Scientist: The target is a NusG-like N-terminal domain-containing protein from a Limisphaerales bacterium: MIPQASQPQAATMDADRHGTPWFCAYTKPCQEEYAVLHLQRQGIETCLPKIKRRRVVKGVVRWTVGPMFPRYVFVRSGDASLQARIRSTRGVVRLVSFGGRPGVVPEELIEALRQRCPDEVLEVDRTDFQAGEKVRIIAGPCAGMEAIFERSTTQRERVVILLKIMASVARLQVERQMLARSDDVD

The starting design is a 65-residue minibinder: MSDEEARRRERALEYIRKKFSGLESSGSPAELEDFVESPMEYMRAQGLSRSEMISLLIDFIFELL

Folding the sequences together gives this model.
């Protein structure tokens, strides 16, 4: 170990991907943009991907915009002092954590989100069917039949995948830190 | 991309889809402290790098949109 470990072993591991790591803030319901506003006022870099959908409601076409991952905002943080300020920011409940430590969001995830969502918005040009909604099949062997739409995806499902990615990355970090921890790093 | 790489990626995507489907039946996405079998362990055994594994999970997220 390197208990001369005044060397920041954890920071080295966190920065192995060329910079200050990303984390995930859990917000109060419907306060993702409110939290972003207050985080940005402190100079904290954020990422809040959103989906813009065209919906037909009672025969009227409307555009709606909402978070891709409801209640989650990505934040860039390099130290515990900044993390404490994030936790105390209006709209923020906590940082998503695994085993008592904030979970790192992979840089690749943030990069992919930004590449696919210009200005943090992805436009999806599809009509949403609600789970349990009656629909008519218009093509294929079952054309003309009515069915109950069973949604294969929801907002919750996207959040579950995000959390699994973060949990998997956090687990890998713990395993690597077991090797460094024999050197009394914090 | 080679045919071998494409088939490896497709098998990994199929595994992710099946694993996610099983998670839906458990019904509790908010806390993952009891996370069990990791899709990343499967993909690593298939020879995928960490970056490839994350890319596939992101592709799956966009597939759900």
């Amino acid at each position: 170990m390197i208990p001369q470990a005044s060397q920041p072993q954890a920071a080295t591991m966190d920065a192995d991907r060329h910079g200050t790591p990303w984390f995930c803030a859990y917000t109060k319901p419907c306060q993702e943009e409110y939290a972003v506003l207050h985080l940005q006022r402190q100079g904290i870099e954020t990422c809040l991907p959103k989906i813009k959908r065209r919906r037909v409601v009672k025969g009227v076409v409307r555009w709606t915009v909402g978070p891709m991952f409801p209640r989650y905002v990505f934040v860039r943080s390099g130290d515990a002092s900044l993390q404490a300020r994030i936790r105390s920011t209006r709209g923020v409940v906590r940082l998503v954590s695994f085993g008592g430590r904030p979970g790192v969001v992979p840089e690749e995830l943030i990069e992919a989100l930004r590449q696919r969502c210009p200005d943090e918005v992805l436009e999806v040009d599809r009509t949403d069917f609600q789970a349990g909604e009656k629909v008519r099949i218009i093509a294929g062997p079952c054309a003309g039949m009515e069915a109950i739409f069973e949604r294969s995806t929801t907002q919750r499902e996207r959040v579950v995948i995000l959390l699994k990615i973060m949990a998997s990355v956090a687990r890998l970090q713990v395993e690597r830190q077991m090797l460094a921890r024999s050197d009394d790093v914090d | 991309m080679s045919d071998e790489e494409a088939r490896r990626r497709e098998r990994a995507l199929e595994y992710i889809r099946k694993k996610f489907s099983g998670l839906e039946s458990s019904g509790s996405p908010a806390e993952l402290e009891d996370f069990v079998e990791s899709p990343m362990e499967y993909m690593r055994a298939q020879g995928l790098s960490r970056s490839e594994m994350i890319s596939l999970l992101i592709d799956f997220i966009f597939e759900l949109l």

What is the site like?

Colleague: It is mostly helical. The target offers hydrophobic side chains, including F69, L109, L113, I161 and I165, among charged ones such as R116, R156, E157, K164 and E175. The starting design, our current lead, has no reliable placement on it. All structures and outcomes here are computed predictions, untested by experiment.

Scientist: Does substituting A30G and M40F in the binder help or harm binding?

Colleague: It is predicted to harm it, so the lead stays. Both positions are in helix 2. Glycine tends to loosen helices, and phenylalanine is more rigid than methionine, but neither design docks convincingly, so contacts cannot explain the loss.

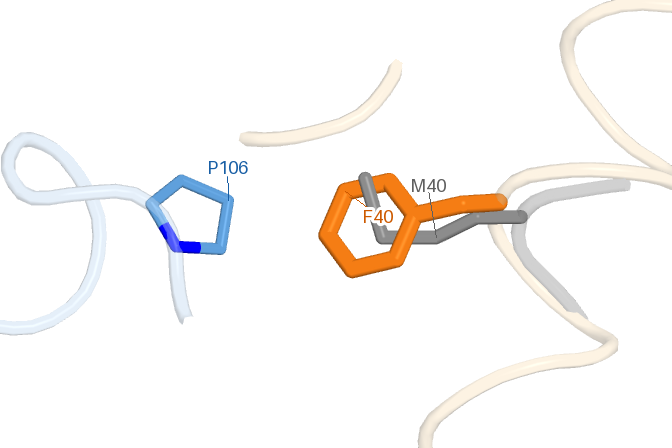
M40F near target P106, with the old binder overlaid on the new pose, the old side chain gray, the new one orange and the target blue. Only one of the repeated predictions is pictured each time, with dashes for its possible hydrogen bonds; the description keeps to bonds found in a majority of the models.

Scientist: Does P29D leave binding better or worse?

Colleague: Neither; predicted binding is about equal, and the substitution is not kept. The proline in helix 2 has no dependable contacts, whereas the aspartate forms a salt bridge with target R156. That charge pair alone brings no evident advantage.

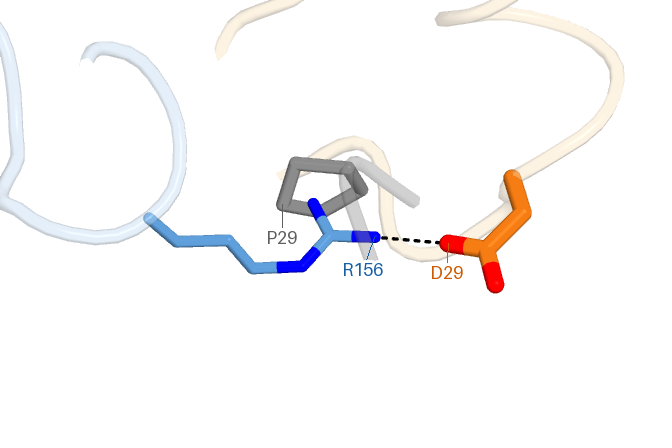
P29D beside target R156, with the old binder overlaid on the new pose.

Scientist: What does F20R do to target engagement?

Colleague: It probably weakens it, so the lead is unchanged. An aromatic ring in helix 1 gives way to a flexible, positive side chain. With neither version settling on the target, the cause is unclear.

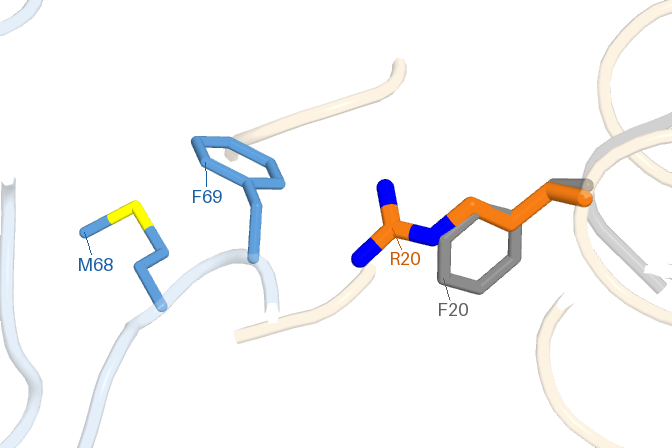
F20R near target M68 and F69, with the binders superimposed.

Scientist: Should V36H, L57A and D59L together enhance or reduce affinity?

Colleague: They are expected to reduce it, and are dropped. Helix 2 gains a polar ring, while helix 3 loses bulk at one position and charge at another. There is no trustworthy pose to show which change matters.

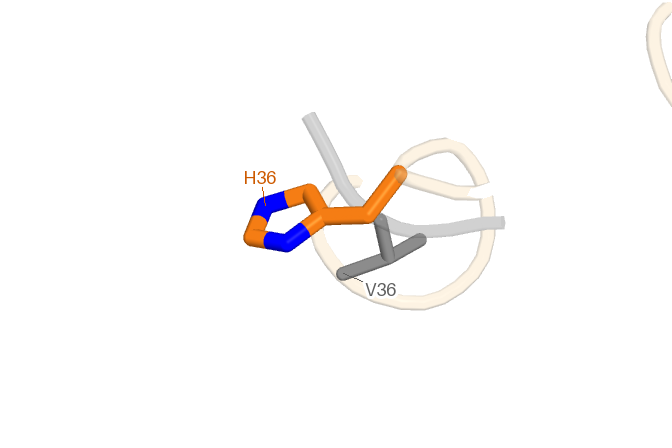
V36H with the binders superimposed and no target residue near enough to draw.

Scientist: How does the mutant with A30Q and E31D compare with the current lead?

Colleague: It is predicted to bind about as well, and the lead stays. Helix 2 gains an amide and has an acid shortened, but the binder still finds no definite position.

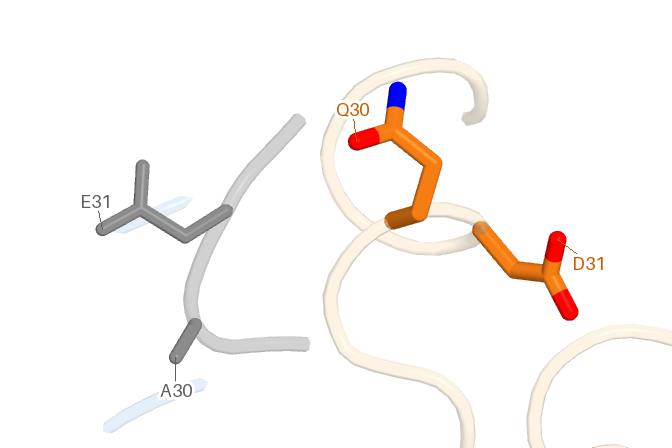
A30Q and E31D in overlay, with no target residue close enough to show.

Scientist: Do E24D, D59Y and F62H help or harm?

Colleague: They harm predicted binding and are left out. They shorten a loop acid and, in helix 3, exchange an acid for tyrosine and a hydrophobic ring for a more polar one. Placement is uncertain before and after, so I cannot name a lost contact.

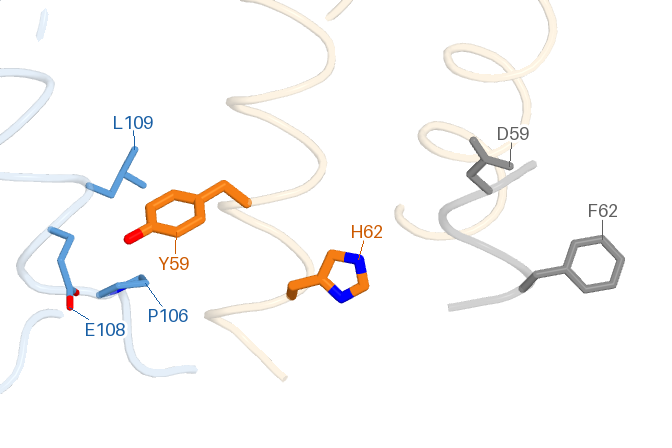
F62H and D59Y in overlay near target P106, E108 and L109.

Scientist: Is binding better or worse with E41L, R44M and L57I?

Colleague: Worse, by prediction, so we keep the starting design. Two charges in helix 2 become hydrophobic, and a helix 3 side chain now branches nearer the backbone. Neither design has a clear interface to account for the result.

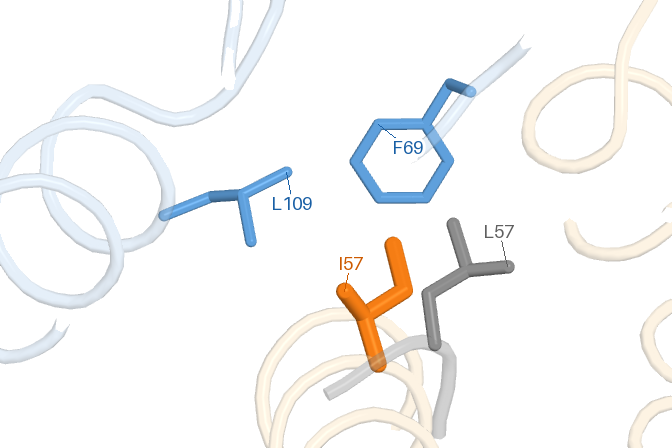
L57I in overlay near target F69 and L109.

Scientist: What do you predict for engagement with S38A and R50Q?

Colleague: Probably weaker engagement, and neither is carried forward. Helix 2 loses a hydroxyl and helix 3 a positive charge. The docking is again too uncertain to supply a reason.

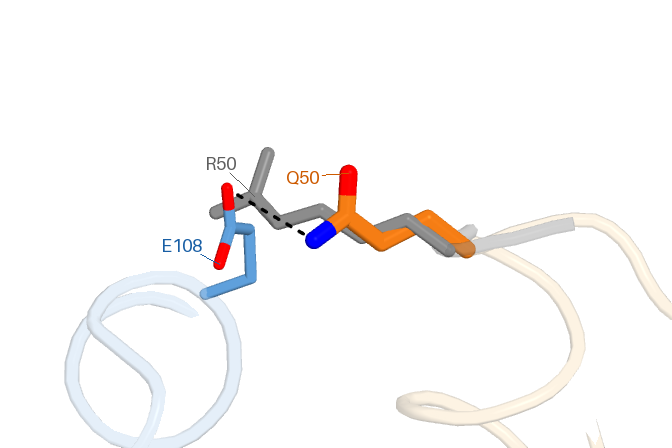
R50Q in overlay near target E108.

Scientist: Are G27P and L65A expected to enhance or reduce affinity?

Colleague: They are expected to enhance it greatly, and this mutant becomes the current lead. The previously unplaced binder now takes a defined pose. Its loop residue P27 just grazes target R156 and E157, while its terminal A65 rests against target I51. Proline may stiffen the loop, and alanine may fit where leucine is too bulky, but their contributions cannot be separated.

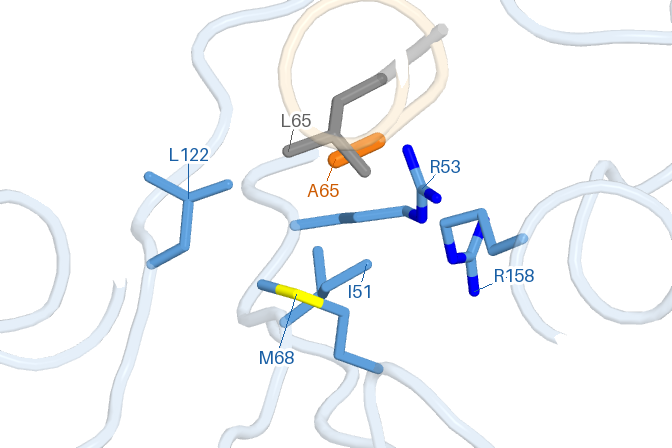
L65A among target I51, R53, M68, L122 and R158.

Scientist: How does the mutant with F20W and E33R bind compared with that lead?

Colleague: Far more weakly in the prediction, so it is set aside. Binder F20 lies against target T154 and E157; the larger tryptophan meets R151, T153 and E157. Binder E33, in helix 2, forms a salt bridge with target K164, whereas arginine touches that lysine without pairing charges.

The pose also shifts. Binder L23 and F35 leave target E157, and binder V36 leaves target V160. New contacts, including a salt bridge from binder R50 to target E108, apparently do not compensate. Either the added bulk or the reversed charge could be responsible.

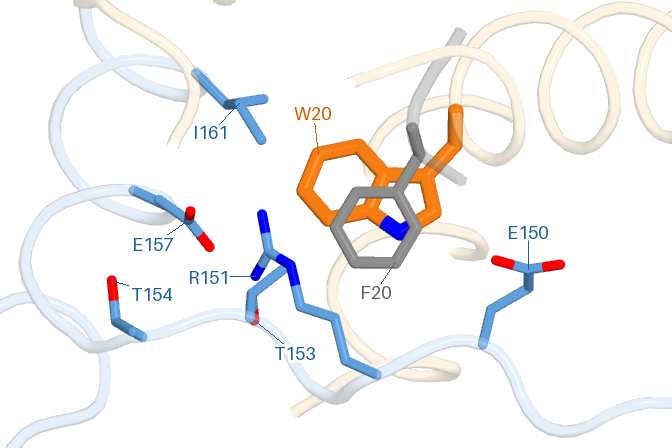
F20W with target E150, R151, T153, T154, E157 and I161.

Scientist: Tell me plainly whether R50L helps or harms.

Colleague: It harms predicted binding severely, so arginine stays. From helix 3, R50 hydrogen-bonds to target S168, including its backbone, leans on L172 and forms a salt bridge with E175. With leucine, the binder loses its defined pose. Leucine could supply hydrophobic contact but none of those polar bonds, which suggests they help anchor the binder.

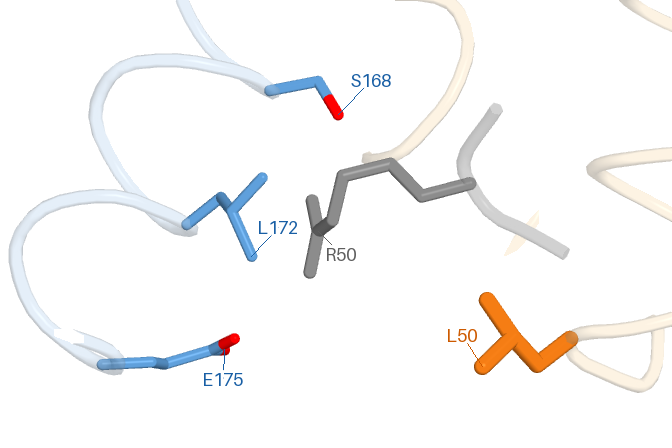
R50L laid onto the earlier pose, beside target S168, L172 and E175.

Scientist: Does L64F leave binding better or worse?

Colleague: Much worse, as modelled, and leucine is retained. At the end of helix 3, L64 nestles against target T154 and R158, with a backbone hydrogen bond to T154. The mutant cannot be placed reliably. Both side chains are hydrophobic, so the ring's size or shape is the likely problem.

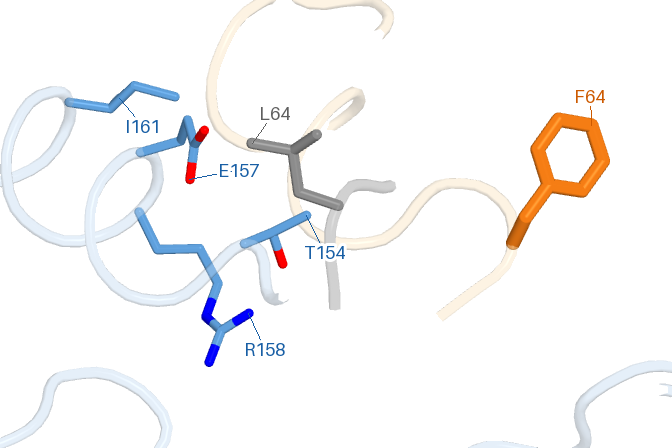
L64F laid onto the earlier pose, with target T154, E157, R158 and I161.

Scientist: What happens to engagement with R44Q and R50E?

Colleague: It probably becomes far weaker, and the lead stands. Binder R44, in helix 2, has no consistent target contact, while R50 holds target S168, L172 and E175. The mutant has no dependable pose. A glutamate at 50 would plausibly repel target E175, and the leucine result also points to a need for arginine, though R44Q may contribute.

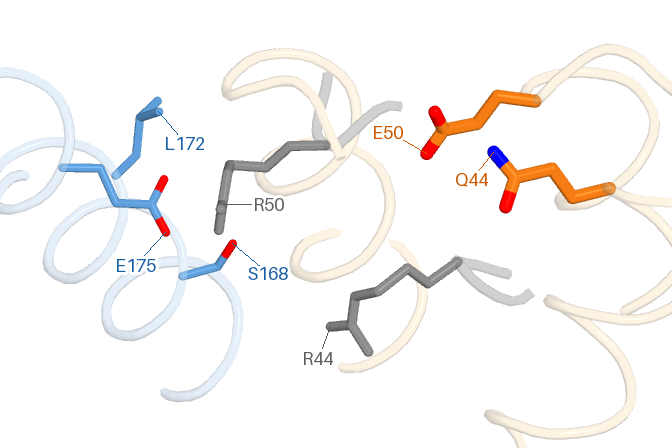
R50E and R44Q laid onto the earlier pose, with target S168, L172 and E175.

Scientist: Would E37D enhance or reduce affinity?

Colleague: It is expected to enhance it, and joins G27P and L65A in the current lead. In helix 2, E37 both presses against target K164 and forms a salt bridge with it. Aspartate, one carbon shorter, keeps only the bridge. It may hold the same charge pair while giving up less flexibility, though the contacts alone do not explain the gain.

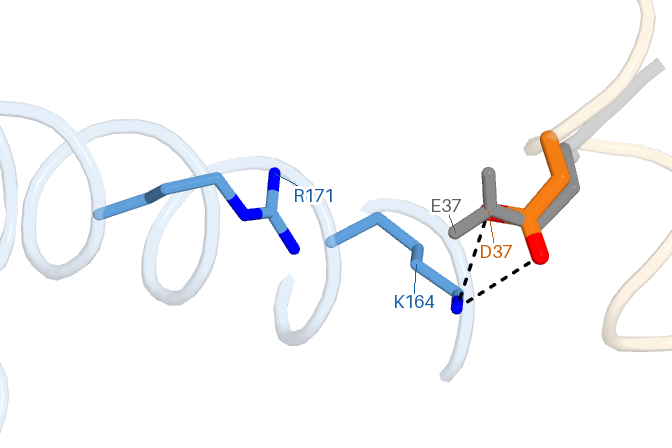
E37D beside target K164 and R171.

Scientist: How does the mutant with F20R, G22A and P29D compare with the current lead?

Colleague: It is predicted to bind more tightly, and all three are kept. Where binder F20 simply rests on target T154 and E157, arginine hydrogen-bonds to T154 and forms a salt bridge with E157 while still lying against it. Binder D29 pairs with target R156, where proline has no lasting contact. Position 22 makes no steady contact either way, though alanine may stabilize helix 1.

Elsewhere, binder P27 now meets target T153, and binder L32 leaves target E157. Binder L64 lets go of target T154, moving its backbone hydrogen bond to R158.

In the starting design, F20R alone is predicted to hurt and P29D alone to change little. Their charge pairs may pay off only once the binder has a settled pose, but no single substitution can take the credit here.

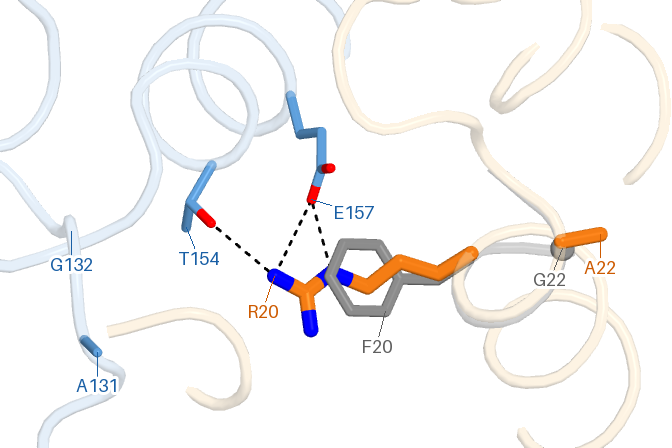
F20R and G22A with target A131, G132, T154 and E157.

Scientist: Which design is best overall?

Colleague: The one carrying F20R, G22A, G27P, P29D, E37D and L65A. It has a confidently modelled interface and far better predicted binding than the start: MSDEEARRRERALEYIRKKRSALESSPSDAELEDFVDSPMEYMRAQGLSRSEMISLLIDFIFELA

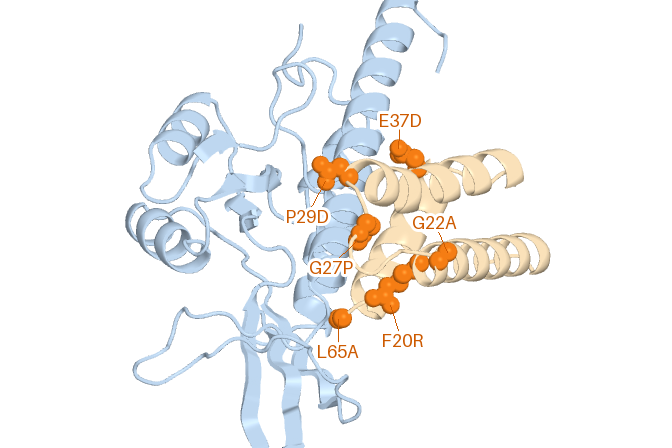
The whole final complex, with the target pale blue, the binder pale orange and side chains that differ from the start as orange spheres.

Scientist: So what does this target want from a binder?

Colleague: The predictions favor a hydrophobic center bordered by matched charges. Binder F35, V36, I54, L57, F60 and I61 cover the target patch around I161 and I165, while binder I58 and F62 reach target L109, A112 and L113. That picture rests on contacts, since none of these binder positions is changed alone.

Around the center, they favor arginine at binder 50 for target S168 and E175 and, in the final combination, arginine at 20 for target T154 and E157. Binder acids face the target's positive residues: D29 with R156, E33 and the short D37 with K164, and D59 with R116. Proline at 27 and alanine at 65 are favored as a pair.

They disfavor replacing binder R50 with a hydrophobic or acidic residue, enlarging L64 to phenylalanine, and combining tryptophan at 20 with a positive charge at 33.